# Mutating a minibinder against a Clostridioides difficile aminotransferase

The target is an aminotransferase class I/II-fold pyridoxal phosphate-dependent enzyme from Clostridioides difficile, or possibly one domain of it.

Target sequence: MSQVQVIEFLKKYNLNEHIEKIRAEYKKRCLLMLDAMKKHFPEEAKYTEPDGGMFIWVELPESINVDDLLDKAIDAGVAYVSGESFFANNGPKNTMRLNYTTMSEEQIVKGVEILAEVIKKELNYACE

Starting binder, 71 residues: QSFEAWLEKIFERILRKLRKEDPEYRKSIADNAERTFSRHRSESEELAKALLELLKELNSGRDAFYVFINA

The binder meets the site with two main elements. Its first helix lies against target Asp67, Leu70, Asp71 and Ile74 and reaches toward Ser85. Its C-terminal tail runs along the target loop from Gly77 to Val81, with side chains extending toward Met103 and the helix bearing Gly111. All structures here are computer models, and all outcomes are predicted from them rather than measured.

Each trial mutates the incumbent, the best binder so far, and is compared with it.

## Trial 1: F3E, F65M, I69V

This combination is predicted to be helpful. In the first helix, binder Phe3 packs against target Val81 and Phe86; Glu3 keeps the Phe86 contact and forms a salt bridge with target Arg97. In the tail, Met65 still lies on target Gly77 and Val78 but gives up Ile74, while Val69 preserves a backbone hydrogen bond to target Thr102. The new charge pair is a plausible source of the gain, although no mutation is tested alone. All three enter the incumbent.

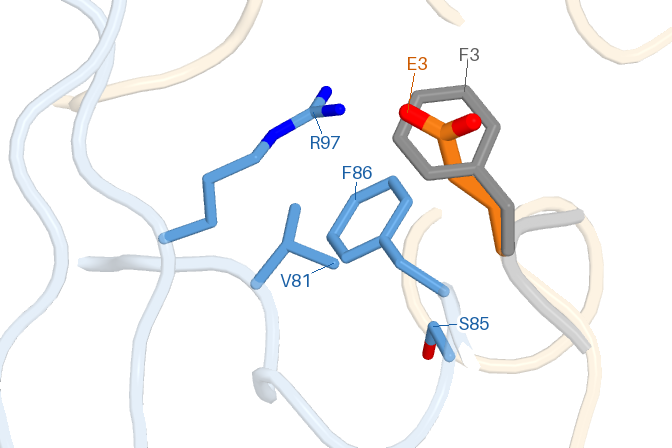
F3E beside target Val81, Ser85, Phe86 and Arg97, with the old side chain in gray, the new one in orange and target residues in blue. Dashes in these pictures mark polar contacts in a single prediction; some don't hold up in repeat predictions, and the text doesn't count them.

## Trial 2: W6E, N59R

Predicted affinity decreases. Binder Trp6 covers a broad patch including target Val66, Leu70 and Tyr80, and hydrogen-bonds to the Tyr80 backbone. The smaller Glu6 packs only on target Val81 and Ser85 and brings its negative charge near Asp67. Binder residue 59 grazes target Gln107 before and after. Lost packing and repulsion may both contribute in this variant, which is set aside.

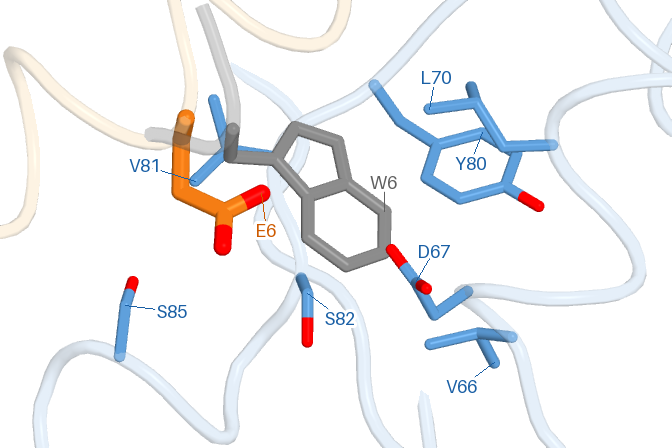
W6E with target Val66, Asp67, Leu70, Tyr80, Val81, Ser82 and Ser85.

## Trial 3: S2A, E57D

The pair is predicted to be harmful. Binder Ala2 packs on target Ser85, which Ser2 only brushes, but neighboring Gln1 loses its backbone hydrogen bond to that residue. Binder position 57 has no steady target contact in either form. Serine often caps the start of a helix, so removing it may unsettle the N-terminus. The incumbent stands.

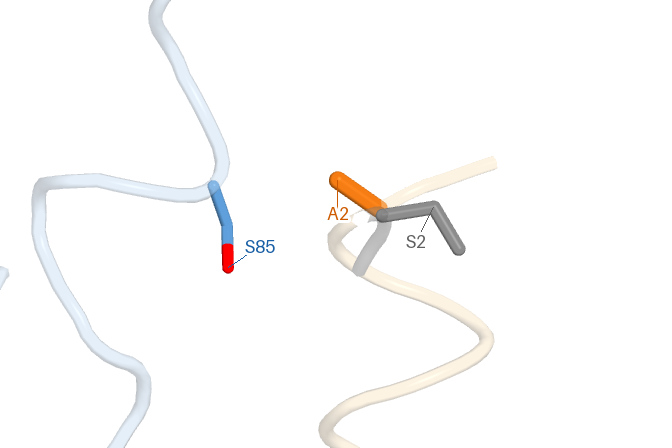
S2A next to target Ser85.

## Trial 4: W6E, K17L, A64P

Predicted affinity falls sharply, and the binder cannot be placed reliably. In the incumbent, Lys17 packs on target Ile74 and Asp75 and hydrogen-bonds to their backbone, which a leucine side chain cannot do. The variant also removes the broad packing of binder Trp6 and puts proline at position 64, near target Gly77. The blame cannot be divided, and nothing is kept.

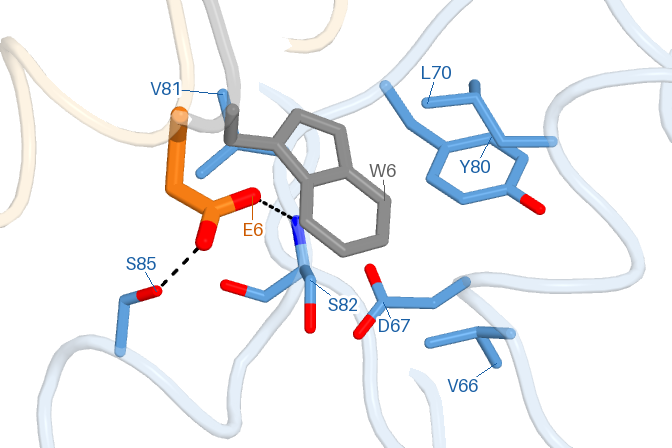
W6E in the vicinity of target Asp67, Leu70, Tyr80, Val81 and Ser85.

## Trial 5: W6E, A30I, S38E

Here predicted affinity increases. Binder Glu6 gives up the wide footprint of tryptophan, but now hydrogen-bonds to target Ser85 and the backbone of Ser82, with no close approach to Asp67. In the tail, binder Phe68 and Asn70 gain packing on target Asn99, and Asn70 bonds to Thr101.

Ile30 and Glu38, in the binder's second helix, make no steady target contact, though they might influence its fold. Comparison with trial 2 shows that the outcome with W6E depends on its companions. All three mutations are carried forward.

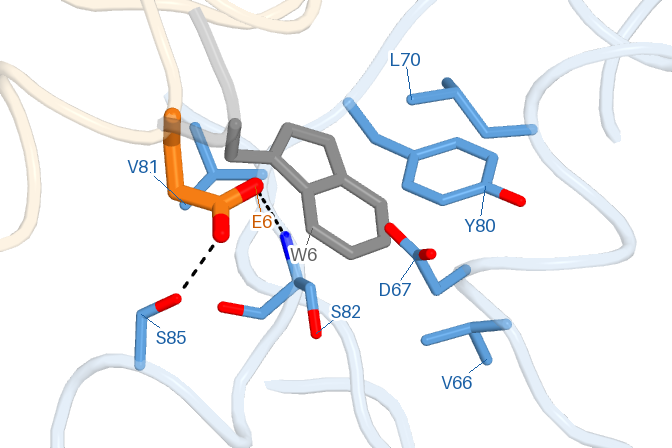
W6E shown with target Asp67, Leu70, Val81, Ser82 and Ser85.

## Trial 6: S2P, T36A, N70G

These mutations are predicted to be harmful. Binder Asn70 packs on target Asn99 and bonds to Thr101; Gly70 trades both for a backbone hydrogen bond to Arg97. Binder Ala71 also loses its bond to target Thr102, suggesting that the flexible glycine lets the tail wander. Binder Pro2 gains packing on target Ser85 and Phe86, while position 36 stays off the interface. The variant is dropped.

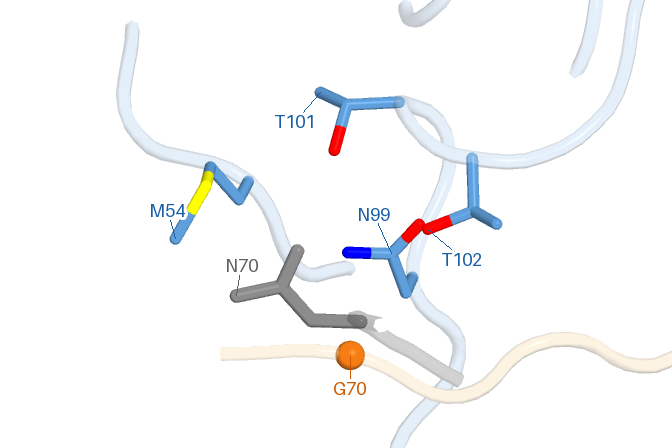
N70G near target Met54, Asn99, Thr101 and Thr102.

## Trial 7: E3Y, E24K, A64S

A large decrease in predicted affinity follows. Binder Tyr3 packs on target Val81 and Phe86, much as the original phenylalanine did, at the cost of the Arg97 salt bridge. The tail loses hydrogen bonds to target Thr101 and Thr102. Binder residue 24 has no steady contact, and residue 64 still only skims target Gly77. The lost charge pair may matter, but the contacts do not fully explain so large a drop. The incumbent is retained.

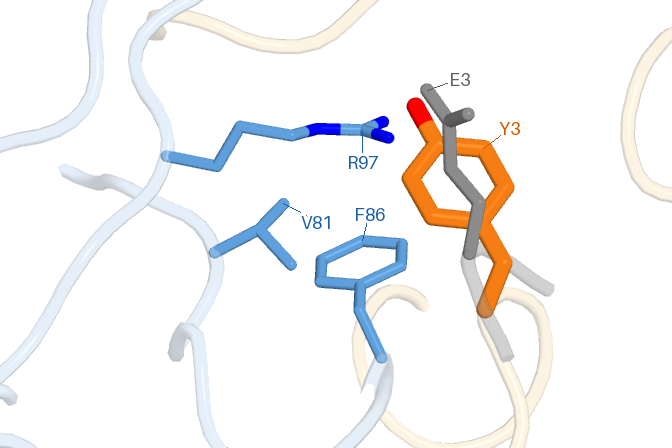
E3Y with target Val81, Phe86 and Arg97.

## Trial 8: K20R, A64P

The two mutations together are predicted to be helpful. Binder Lys20, in the first helix, makes no steady target contact, whereas the longer Arg20 forms a salt bridge with target Asp75. Pro64 remains at the fringe of target Gly77 and may stiffen the loop leading into the tail. Either could contribute, and the gain comes despite binder Glu6 losing its bond to target Ser85. Both join the incumbent, so A64P alone is unlikely to explain trial 4.

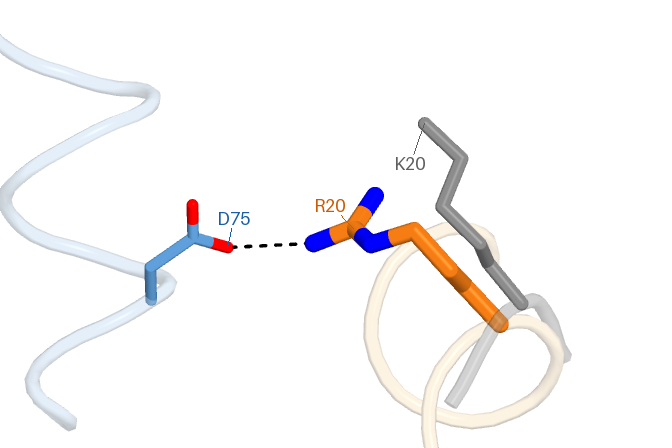
K20R beside target Asp75.

## Trial 9: S2A, K49Q, N70G

Predicted affinity goes down. In this incumbent, Ser2 hydrogen-bonds to the backbone of target Ser85; Ala2 packs on Ser85 and Phe86 but cannot supply that bond. Binder Gly70 again bonds to target Arg97, replacing the faint contacts of asparagine, and Tyr66 loses its packing on target Val78. Binder position 49 has no steady contact. Both ends of the binder change, and either may be responsible. No mutation is adopted.

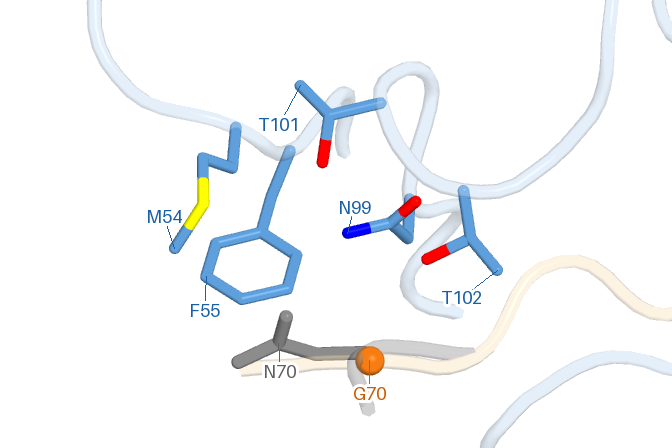
N70G among target Met54, Phe55, Asn99, Thr101 and Thr102.

## Trial 10: E6K, E21L

This pair is predicted to be very harmful, leaving no dependable model of the complex. Binder Glu6 packs on target Val81, Ser82 and Ser85 and accepts a hydrogen bond from the Ser82 backbone, a role lysine cannot fill. E21L removes a negative charge near target Asp75, which looks attractive on paper, but its own effect cannot be separated. The incumbent is unchanged.

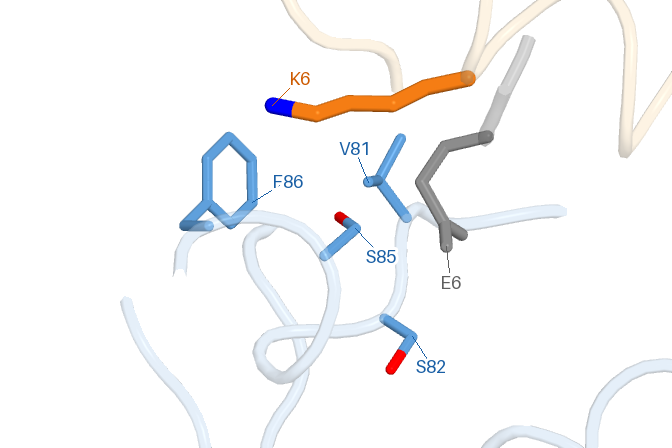
E6K with target Val81, Ser82, Ser85 and Phe86.

## Trial 11: K56E, N70G, A71P

Predicted affinity decreases with this set. Binder Pro71 packs on target Met54, where alanine only brushes Thr102, while Gly70 makes just glancing contacts. Binder residue 56 has no steady contact with either charge. As in trial 9, N70G is accompanied by binder Tyr66 losing contact with target Val78, hinting at a disturbance farther up the tail. The set is discarded.

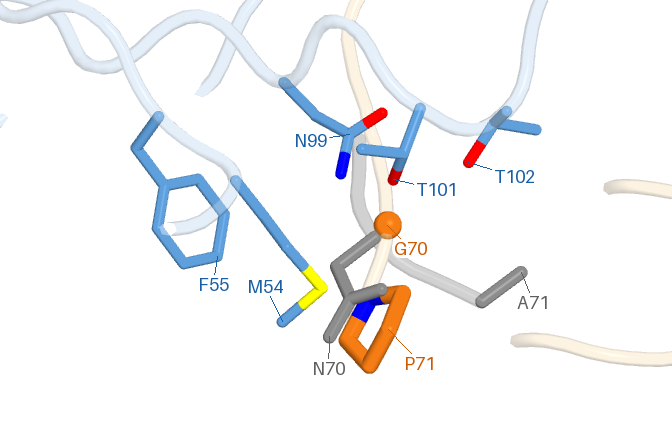
N70G and A71P near target Met54, Phe55, Asn99 and Thr102.

## Trial 12: K17L, A71P

The mutations are predicted to be strongly harmful, and the binder's position becomes uncertain. Binder Lys17 lies across target Ile74 and Asp75, where its hydrocarbon stem suits the first and its positive tip suits the second. Leucine offers only the hydrocarbon. Since a variant with A71P still docks in trial 11, suspicion falls mainly on K17L. Neither is kept.

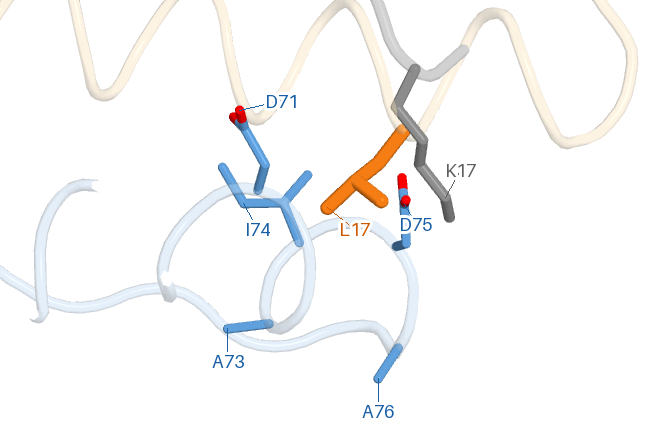
K17L, with the variant laid onto the earlier design's pose, beside target Asp71, Ile74 and Asp75.

## Trial 13: S2A, K17L, D63Q

Predicted affinity drops steeply. Binder Leu17 scarcely reaches target Ile74 and Asp75, Arg13 loses its salt bridge to target Asp67, and Glu6 comes close to that same negative charge. Binder Ala2 forfeits the serine's bond to target Ser85, while position 63 makes no steady contact. K17L recurs in large predicted losses with different partners, which suggests that the lysine helps seat the first helix. The incumbent stays.

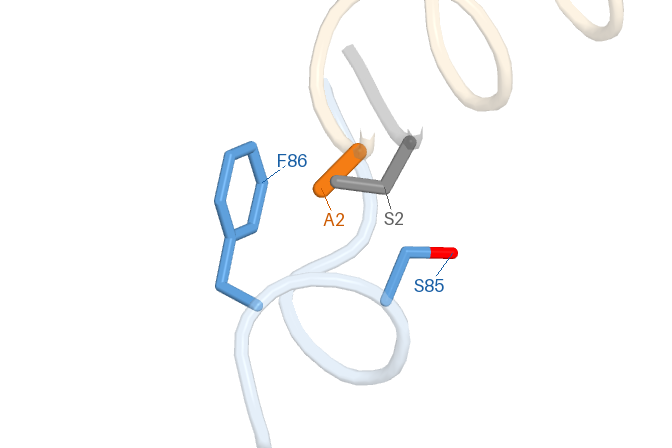
S2A beside target Ser85 and Phe86.

## Trial 14: E3L, E6Y, N70S

The combination is predicted to be harmful. Binder Tyr6 recovers part of the old tryptophan patch, packing on target Leu70 and hydrogen-bonding to Asp67, but loses the bond to the Ser82 backbone. Binder Leu3 swaps the salt bridge with target Arg97 for packing on Val81, and Ser2 lets go of target Ser85. Binder Ser70 packs on target Asn99. The added packing apparently does not repay the lost polar contacts, and the variant is set aside.

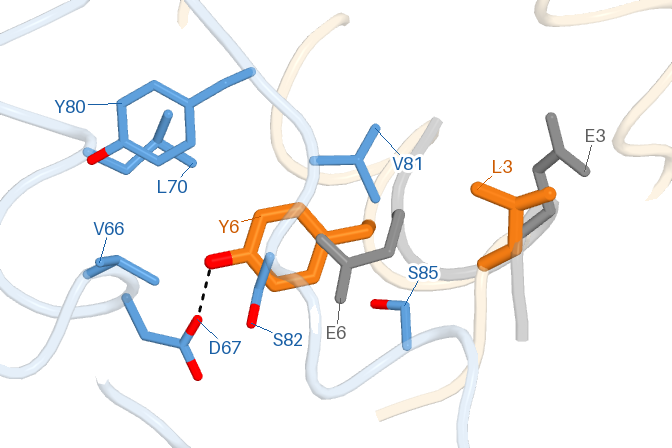
E6Y and E3L with target Asp67, Leu70, Val81, Ser82 and Ser85.

## Trial 15: I10S, M65T, F68L

Predicted affinity decreases greatly, and no trustworthy pose emerges. Binder Phe68 normally nestles among target Met33, Leu98, Met103, Gly111 and Val112, a largely nonpolar pocket that leucine may underfill. Binder Met65 covers target Ile74, Gly77 and Val78, while Ile10 lightly touches the surface around target Leu70. Shrinking all three side chains probably removes too much hydrophobic packing. None is carried forward.

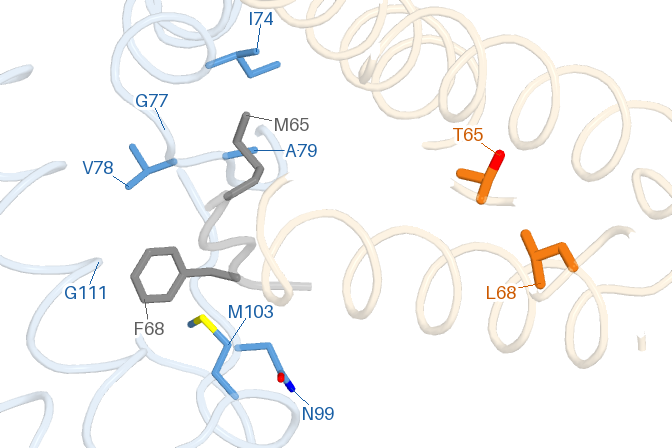
F68L and M65T, with the variant laid onto the earlier design's pose, near target Ile74, Val78, Met103 and Gly111.

## Trial 16: E6R, K17R

This pair lowers predicted affinity. Binder Arg6 bonds to target Ser85 and packs on Phe86 but leaves Ser82, and binder Ser2 loses its hold on Ser85. Binder Arg17 keeps the packing on target Ile74 and Asp75 and adds a bond to the Asp75 backbone. Because position 17 retains its charge and contacts, the charge reversal at position 6 seems the likelier cause. The incumbent holds.

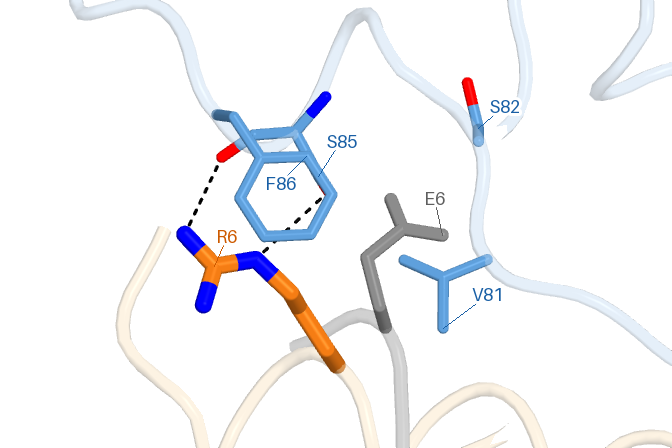
E6R next to target Val81, Ser82, Ser85 and Phe86.

## Trial 17: N59R, Y66F, F68Y

These changes are predicted to be severely harmful, and the model yields no reliable placement. Binder Tyr66, which lies against target Val78, Gln107, Lys110 and Ile114, loses its hydroxyl. Binder Phe68 gains one, which may be hard to accommodate in the nonpolar pocket by target Met103. N59R, near target Gln107, also appears in the loss of trial 2, so the aromatic changes cannot be blamed with certainty. All are rejected.

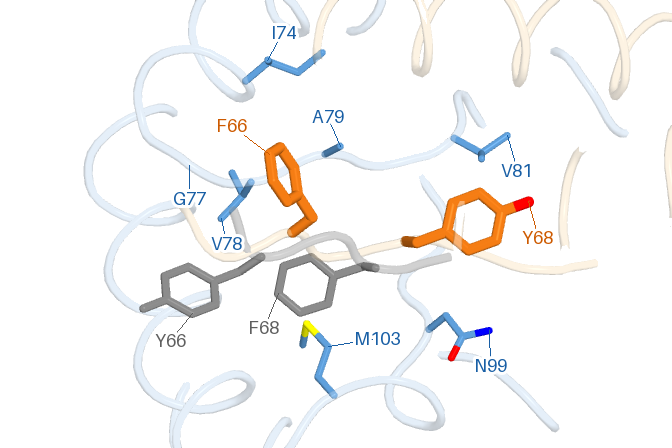
F68Y and Y66F with target Gly77, Val78, Ala79, Asn99 and Met103.

## Trial 18: V67I, F68E, A71L

Predicted affinity falls by a wide margin, and the binder shifts on the target. Binder Glu68 loses the ring's contacts with target Met33, Leu98 and Val112, and its backbone pairs with Gly77 and Ala79 instead of Ala79 and Asn99. Binder Ile67 no longer packs on target Ala79, and Leu71 makes a backbone bond to target Arg97. The cost of burying a charge probably pushes the tail out of register. The incumbent remains.

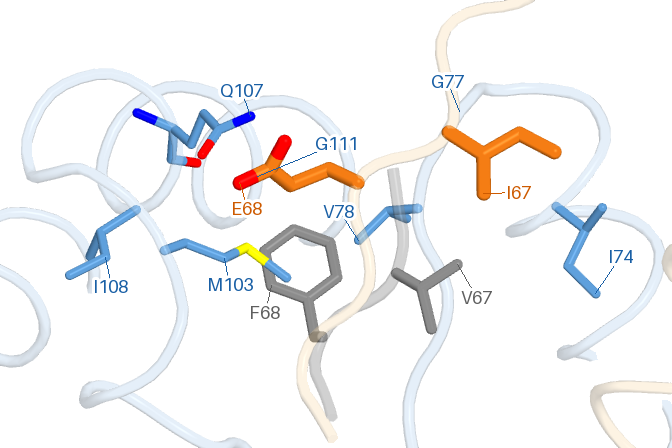
F68E and V67I, with the old binder laid onto the new pose, near target Gly77, Val78, Met103, Gln107 and Gly111.

## The resulting design

The best design is the incumbent from trial 8, carrying F3E, W6E, K20R, A30I, S38E, A64P, F65M and I69V. Its predicted affinity is far higher than that of the starting binder, and its interface is modeled with confidence.

Final binder: QSEEAELEKIFERILRKLRREDPEYRKSIIDNAERTFERHRSESEELAKALLELLKELNSGRDPMYVFVNA

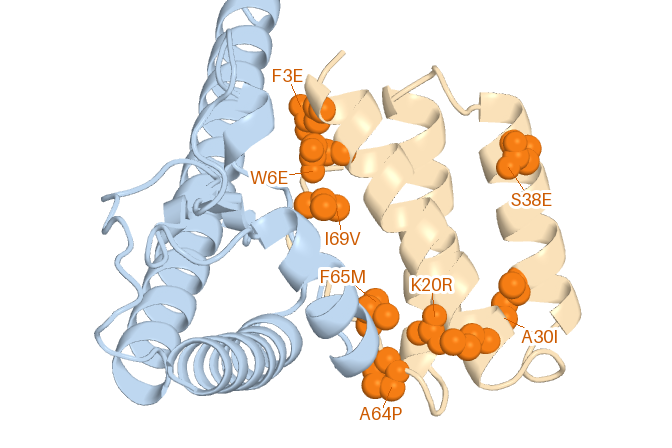
The whole final complex, with the target in pale blue, the binder in pale orange and side chains that differ from the start as orange spheres.

## What this target wants from a binder

The predictions favor an extended tail whose backbone pairs with target Gly77, Ala79 and Asn99. Binder Tyr66 and Phe68 carry much of its packing, with Phe68 in the nonpolar pocket and Met65, Val67 and Val69 covering the adjacent surface.

Along the first helix, they favor side chains that match the target's charges. Binder Lys9, Arg13, Lys17 and Arg20 face the acidic stretch of target Asp67, Asp71 and Asp75, while Ile14 packs on target Ile74. Near the N-terminus, binder Glu3 pairs with target Arg97, and Ser2 and Glu6 bond to the backbone of target Ser85 and Ser82, respectively. The value of Glu6 depends on the rest of the sequence.

The predictions argue against leucine at binder position 17 and against smaller, more polar or charged replacements for Phe68. More modestly, they disfavor glycine at 70, loss of Ser2, a positive charge at 6 and a return to hydrophobic residues at 3. Every trial combines mutations, so these preferences are inferred from recurring patterns rather than established for any single residue.